# Designing a minibinder against a phage tail assembly protein

The target is a phage tail assembly protein, or possibly one domain of it: MSHTENQENKETIQKVASETISSLKIEHGQDLRKLTLPANEDETEFIEVMAVVPKRKIIGQYQKYERIDPLKAQEIVVKNCVLTDKEKVLADDGLFYSAFTALTELMPIRQGKSERA

The starting binder has 69 residues: NYLFFALRKKGKLYKVKVDEKGTEFTIAYKEGDEWIPYPATAEELEKITGLSAKEALEAAKEFRRLLNQ

Computed backbone of the complex, before any changes:
């Protein structure tokens, strides 16, 4: 045991934490998002979770189940797109629906326009 | 419920999950789209991360703190 060893471990802890953020950015790029979710009914406490923008594969699975089993469709989006605190979000209805709503707003859906030629 | 951190070592992405009480941890590495279980012993944890089990919990908490900044 030594003071030097403890200082080195503190630095390693900070390095590992910073590398986690960097690894998520490398893996997901511009799709990485931070969601701020109300943690209580009064919406005075919040948690923040990392998530990814739902892409074509996940959107397709959502649409497949949307009419058949809406809860499964919602769970597919949240389970696949929330990266941190996933079990907490899936277990709490308030966090779950807040995350689902935020993720649907992130879906890359653009309004097309048409005109008679 | 758990906290986690991840790091890249020798081209592989490892994820370490630690429960909130710091009593258990798991290790996995990513192969394609799958997470492959890795031996979750103190020796393997230190080999990959340079951290003890207690320090791994601290690293997961520090990642959470940085996320909330």
């Amino acid at each position: 045991m030594s003071h030097t060893e403890n200082q080195e471990n503190k630095e390693t802890i900070q390095k590992v934490a910073s590398e986690t953020i960097s690894s998520l950015k490398i893996e997901h790029g511009q799709d990485l998002r931070k969601l701020t979710l109300p943690a209580n009914e009064d919406e005075t406490e919040f948690i923040e979770v990392m998530a990814v923008v739902p892409k074509r594969k996940i959107i397709g699975q959502y649409q497949k189940y949307e009419r058949i089993d809406p809860l499964k469709a919602q769970e597919i989006v949240v389970k696949n797109c929330v990266l941190t605190d996933k079990e907490k979000v899936l277990a709490d209805d308030g966090l779950f629906y807040s995350a689902f709503t935020a993720l649907t707003e992130l879906m890359p859906i653009r309004q097309g326009k048409s005109e008679r030629a | 419920n758990y906290l986690f951190f991840a790091l890249r070592k020798k081209g592989k992405l490892y994820k370490v999950k630690v429960d909130e009480k710091g009593t258990e941890f798991t290790i996995a590495y990513k192969e394609g789209d799958e997470w492959i279980p890795y031996p979750a012993t103190a020796e393997e944890l230190e080999k990959i991360t340079g951290l003890s089990a207690k320090e791994a919990l601290e690293a997961a908490k520090e990642f959470r703190r940085l996320l909330n900044q």

The site centers on a helical stretch of the target from Asn9 to His28, where nonpolar Ile13, Val16, Ala17, Ile21 and Leu24 lie among polar residues such as Thr20 and Glu27. Beside it are strand residues, including Glu48 and Met50, and a loop carrying Leu83 and Thr84. The binder meets this surface mainly with its first strand and second helix.

Nothing here was tested at the bench: all structures and effects on binding are a model's predictions. Each mutant is compared with its parent, the best design up to that point.

## 1. Trp35Pro

This mutant comes out far ahead in the prediction and becomes the parent. Neither tryptophan nor proline holds a steady target contact from this binder loop. Elsewhere, binder Phe4 gains packing on target Thr20 and Leu24, and binder Arg8 reaches Ser23, while some contacts with target Asn9, Thr12 and Ile13 go. Proline restricts the backbone and may favor a slightly different seating, but the local contacts do not explain the gain.

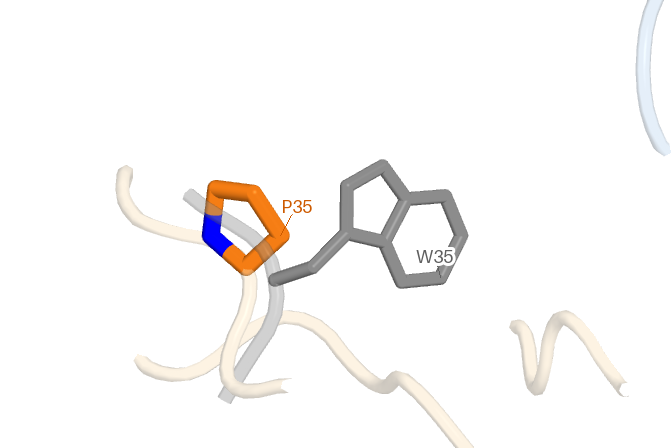
Trp35Pro with the old binder laid onto the new pose, old side chain gray and new orange; target residues, blue in these close-ups, are too distant to appear. Only one of the repeated predictions is pictured each time, with dashes for its possible hydrogen bonds; some don't hold up in repeat predictions, and the text doesn't count them.

## 2. Phe63Val

Phe63Val scores far below the parent. From the binder's second helix, the phenyl ring covers target Ala17, Thr20 and Ile21; valine keeps Ala17 and Thr20 but falls short of Ile21. Binder Leu66 and Leu67 pick up Ile21, apparently without making up for the ring. Valine is also a poor helix former.

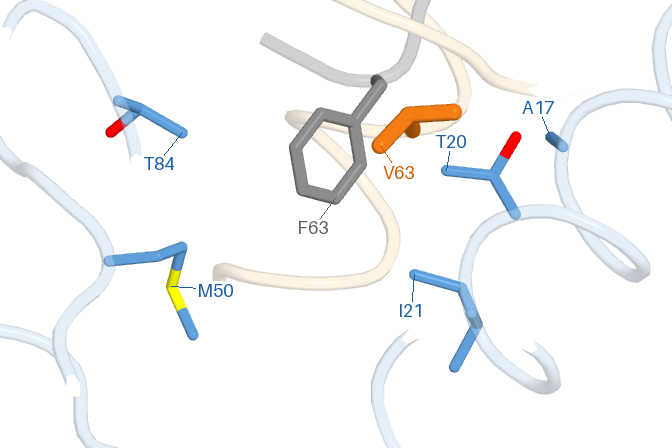
Phe63Val with target Ala17, Thr20, Ile21, Met50 and Thr84.

## 3. Glu55Leu

Glu55Leu comes out ahead in the prediction and is carried forward. In the parent, this glutamate on the second helix only grazes target Asn9 and Ile13, whereas leucine packs against both. Binder Arg8 also gains a salt bridge to target Glu27. The benefit could come from the packing or from removing a charge beside nonpolar Ile13.

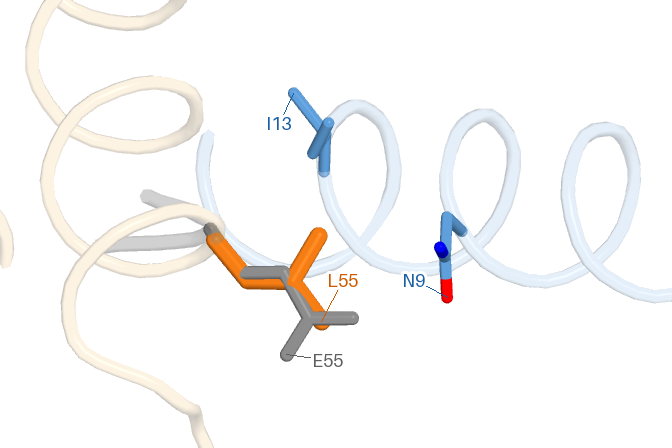
Glu55Leu with target Asn9 and Ile13.

## 4. Phe63Tyr

With tyrosine at binder position 63, the mutant falls far behind in the prediction. The ring still covers target Ala17, Thr20 and Ile21 and now reaches Thr84, though peripheral contacts with Ser23, Glu48 and Glu87 are lost. The added hydroxyl probably fits badly, either crowding the site or being buried without a good partner.

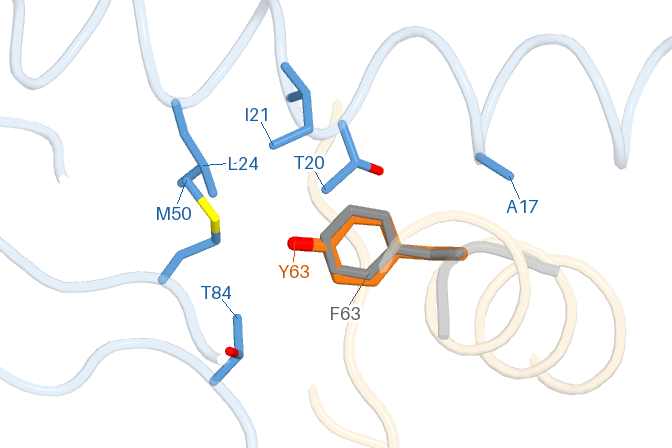
Phe63Tyr with target Ala17, Thr20, Ile21, Leu24, Met50 and Thr84.

## 5. Leu13Val and Thr26Ile

The double mutant scores above the parent and replaces it. On the binder's second strand, Val13 keeps leucine's contacts with target Ser23 and Glu27 and adds target Ile26. Binder position 26, on the third strand, has no steady contact before or after. Binder Arg8 loses its salt bridge to Glu27, while binder Lys15 gains one and packs on target Leu24 and His28. Both new residues are beta-branched and suit strands, so they may steady the sheet, but their contributions cannot be separated.

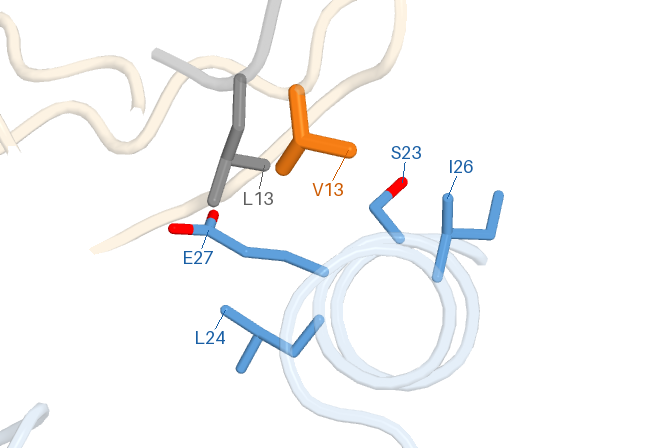
Leu13Val with target Ser23, Leu24, Ile26 and Glu27.

## 6. Lys17Asp

Lys17Asp scores level with the parent, which stays. The lysine, on the binder's second strand, forms a salt bridge with target Glu87; aspartate loses it and merely brushes Leu83. That even a charge reversal is tolerated suggests this ion pair contributes little.

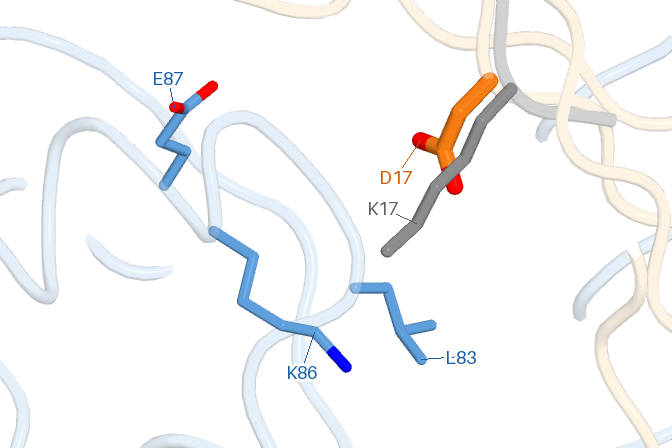
Lys17Asp with target Leu83, Lys86 and Glu87.

## 7. Lys15Ile

The prediction puts Lys15Ile far behind. On the same strand, binder Lys15 packs on target Leu24 and His28, forms a salt bridge with Glu27 and hydrogen-bonds to His28. Isoleucine hardly touches any of them. Lysine seems to suit the spot because its long aliphatic stem supplies packing while its amine reaches polar partners.

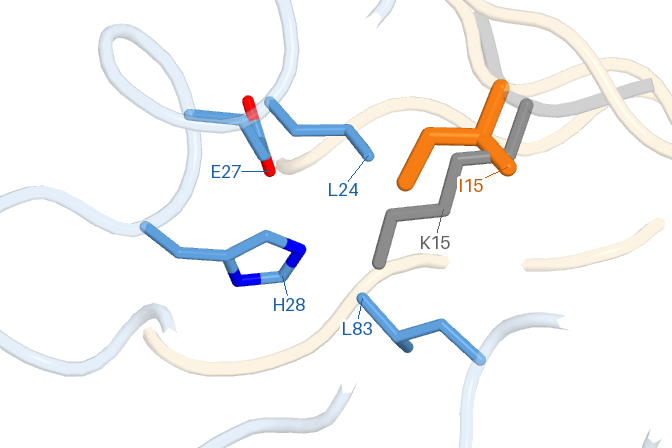
Lys15Ile with target Leu24, Glu27, His28 and Leu83.

## 8. Asp19Ser

This substitution scores about the same as the parent and is not kept. Neither residue makes a steady target contact from this binder loop, and both are small, polar and comfortable in turns.

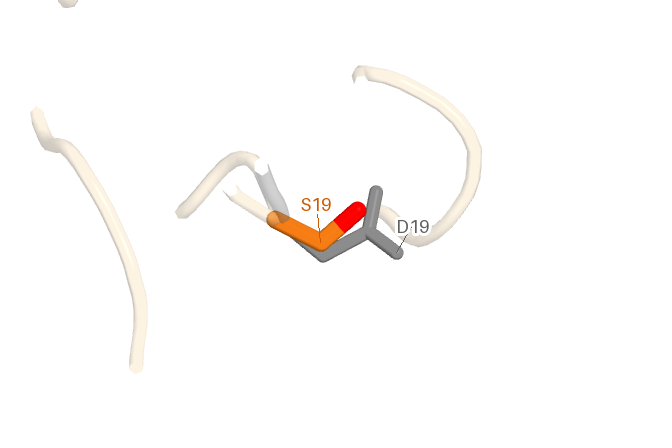
Asp19Ser, with no target residue near enough to draw.

## 9. Leu55Gln

Leu55Gln draws even in the prediction, so leucine stays. Glutamine trades packing on target Asn9 and Ile13 for a hydrogen bond to Asn9, and binder Glu62 loses its contact with Ile13. Since a neutral polar residue does as well as leucine, the earlier gain here may owe more to removing glutamate's charge than to adding hydrophobic surface.

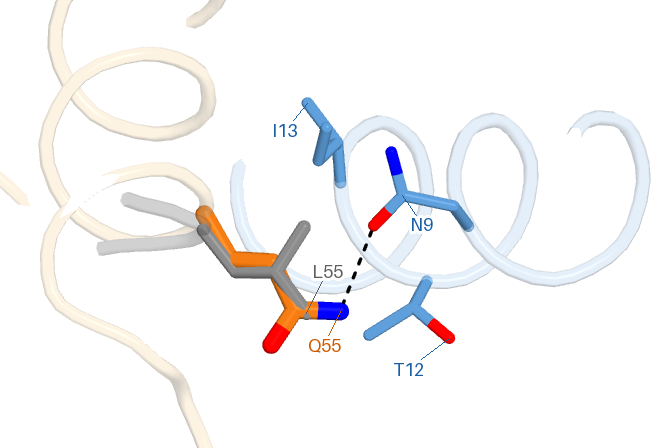
Leu55Gln with target Asn9, Thr12 and Ile13.

## 10. Phe63Val

Made on the current parent, Phe63Val again scores far below it. Valine loses target Ile21, and binder Leu66 and Leu67 take up that contact. On the binder's sheet, Ala6, Arg8 and Val13 lose target Leu24, Ile26 and Ser23, respectively, which suggests that the ring helps seat the whole binder.

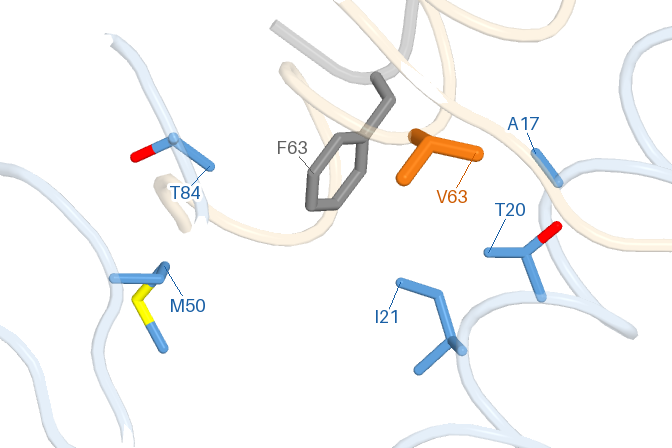
Phe63Val with target Ala17, Thr20, Ile21, Met50 and Thr84.

## 11. Ala28Ser

The prediction does not separate Ala28Ser from the parent, which is retained. This position on the binder's third strand has no steady target contact with either side chain, and the extra hydroxyl appears to be tolerated.

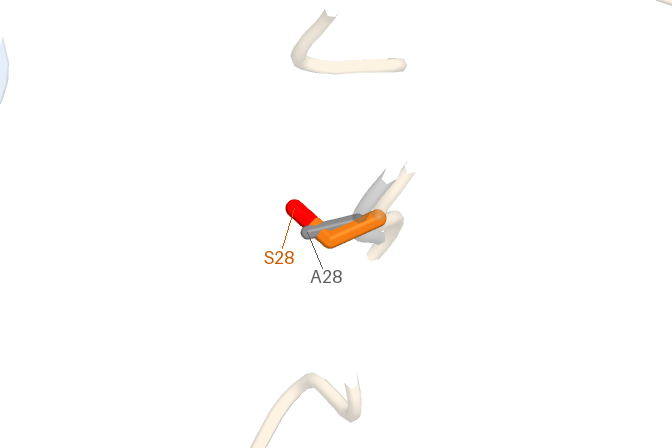
Ala28Ser, with no target residue within drawing range.

## 12. Leu51Phe

Leu51Phe comes out behind in the prediction. Leucine, in a binder loop, rests on target Val16. Phenylalanine keeps that contact and adds Thr12, but binder Ala59 loses its own contact with Val16. The larger ring may hold the second helix slightly off the target.

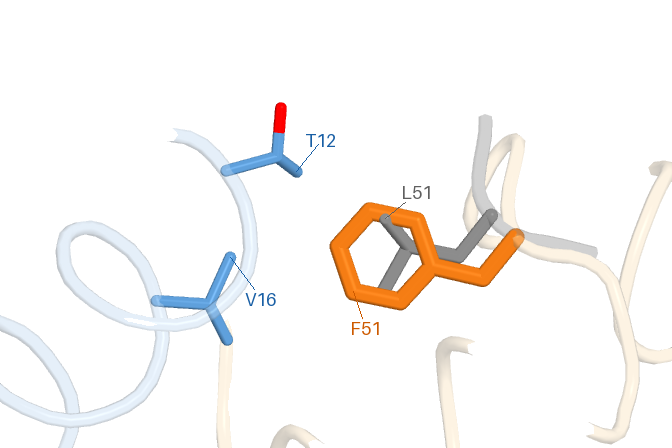
Leu51Phe with target Thr12 and Val16.

## 13. Phe4Lys and Glu62Gln

Together these score far below the parent, and the model can no longer place the binder with confidence. In the parent, Phe4 on the first strand packs on target Thr20, Leu24, Leu83 and Thr84, while Glu62 on the second helix lies against target Ile13 and Ala17. Putting a charge in the ring's largely nonpolar niche is the likelier cause, but neither substitution is tested alone.

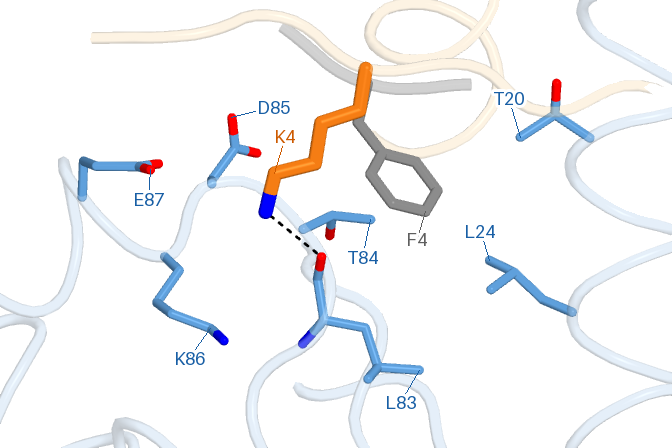
Phe4Lys with target Thr20, Leu24 and the stretch from Leu83 to Glu87.

## 14. Phe63Asn

Asparagine at binder position 63 leaves the mutant far behind in the prediction. No reliable pose emerges, so there are no new contacts to read. A short polar amide is presumably a poor replacement for the ring over target Ala17, Thr20 and Ile21.

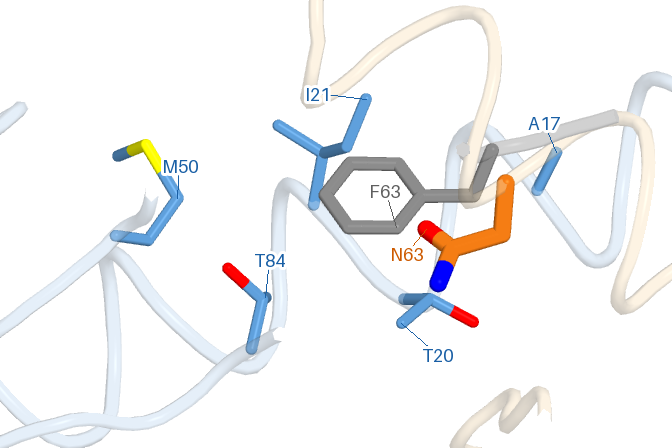
Phe63Asn with target Ala17, Thr20, Ile21, Met50 and Thr84.

## 15. Lys15Ile and Pro37Met

This pair scores below the parent. Binder Ile15 only skims target Leu24, giving up lysine's bonds to Glu27 and His28, and the salt bridge from binder Lys17 to target Glu87 also goes. Binder loop position 37 has no steady contact as proline or methionine. The drop is smaller than with Lys15Ile alone, so Pro37Met may soften it, though the contacts do not show how.

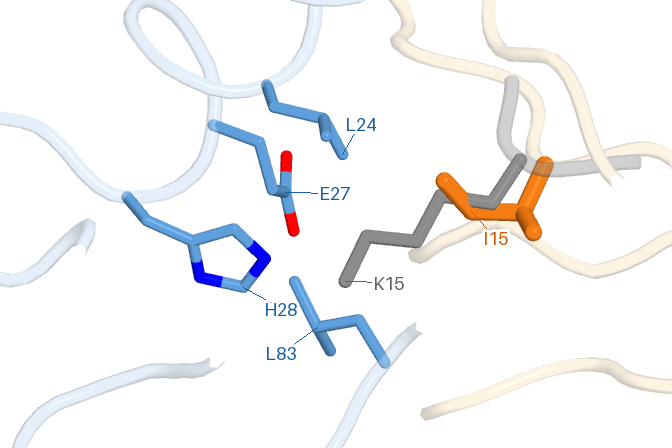
Lys15Ile with target Leu24, Glu27, His28 and Leu83.

## 16. Leu7Gln

Leu7Gln scores on a par with the parent and is not adopted. Both side chains, on the binder's first strand, make only glancing contact with target Val16 and Ser23. Neighboring binder Arg8 gains a backbone hydrogen bond to Ser23, with no evident net benefit.

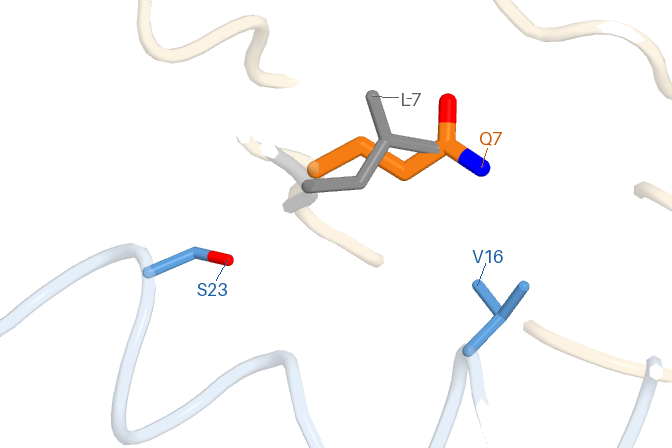
Leu7Gln with target Val16 and Ser23.

## 17. Lys17Asp and Phe63Val

The combination comes out far behind in the prediction. Binder Asp17 loses the salt bridge to target Glu87, and binder Val63 loses target Ile21, with the same surrounding rearrangement as in mutant 10. Because Lys17Asp alone is neutral and Phe63Val alone costs heavily, the valine very likely accounts for the drop.

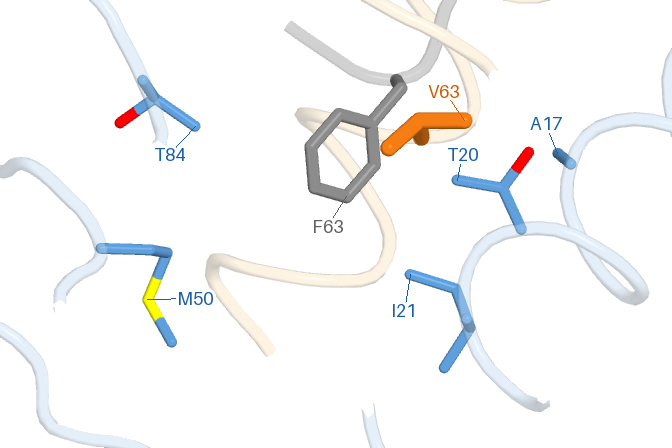
Phe63Val with target Ala17, Thr20, Ile21, Met50 and Thr84.

## 18. Lys30Asn

Lys30Asn scores much like the parent, which stands. Lysine on the binder's third strand packs against target Glu27, which the shorter asparagine scarcely reaches; binder Leu67 meanwhile gains target Val49. With binder Lys15 already pairing with Glu27, this lysine is probably dispensable.

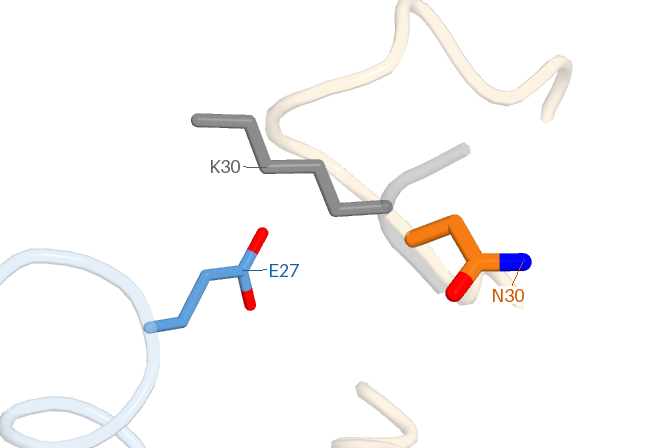
Lys30Asn with target Glu27.

## The final design and what the target wants

The best design is mutant 5, which carries Trp35Pro, Glu55Leu, Leu13Val and Thr26Ile: NYLFFALRKKGKVYKVKVDEKGTEFIIAYKEGDEPIPYPATAEELEKITGLSAKLALEAAKEFRRLLNQ

It scores far above the starting binder, and its interface is predicted with confidence.

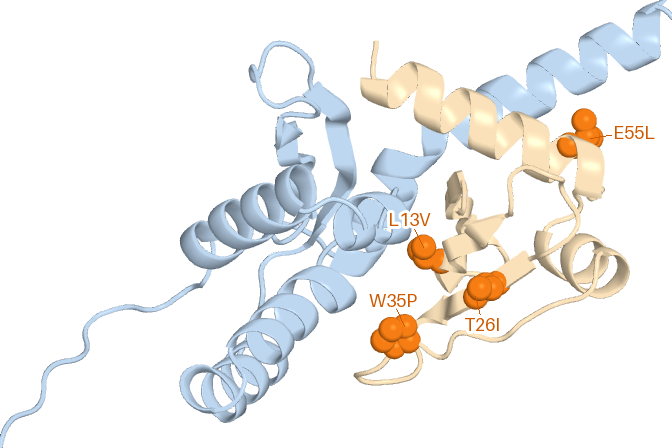
The final complex, target pale blue and binder pale orange, with side chains that differ from the start as orange spheres.

The predictions favor phenylalanine at binder position 63, over target Ala17, Thr20 and Ile21; valine, asparagine and even tyrosine all fall far behind. They also favor lysine at binder position 15, lying along target Leu24 and bonding to Glu27 and His28. Binder Phe4, between target Leu24 and the Leu83 loop, looks worth keeping, though the evidence comes from a double mutant.

Near the start of the target helix, the model prefers an uncharged residue, leucine or glutamine, at binder position 55, and leucine over phenylalanine at 51. Within the binder's loops and sheet, it favors Pro35 and the pairing of Val13 with Ile26, possibly for their effect on backbone shape. Binder positions 7, 17, 19, 28 and 30 each tolerate the substitution tried.

The changes to avoid, on these predictions, are shrinking the ring at binder position 63 or making it polar, trading Lys15 for a short hydrophobe, returning a negative charge beside target Ile13 at position 55, and adding bulk against target Val16.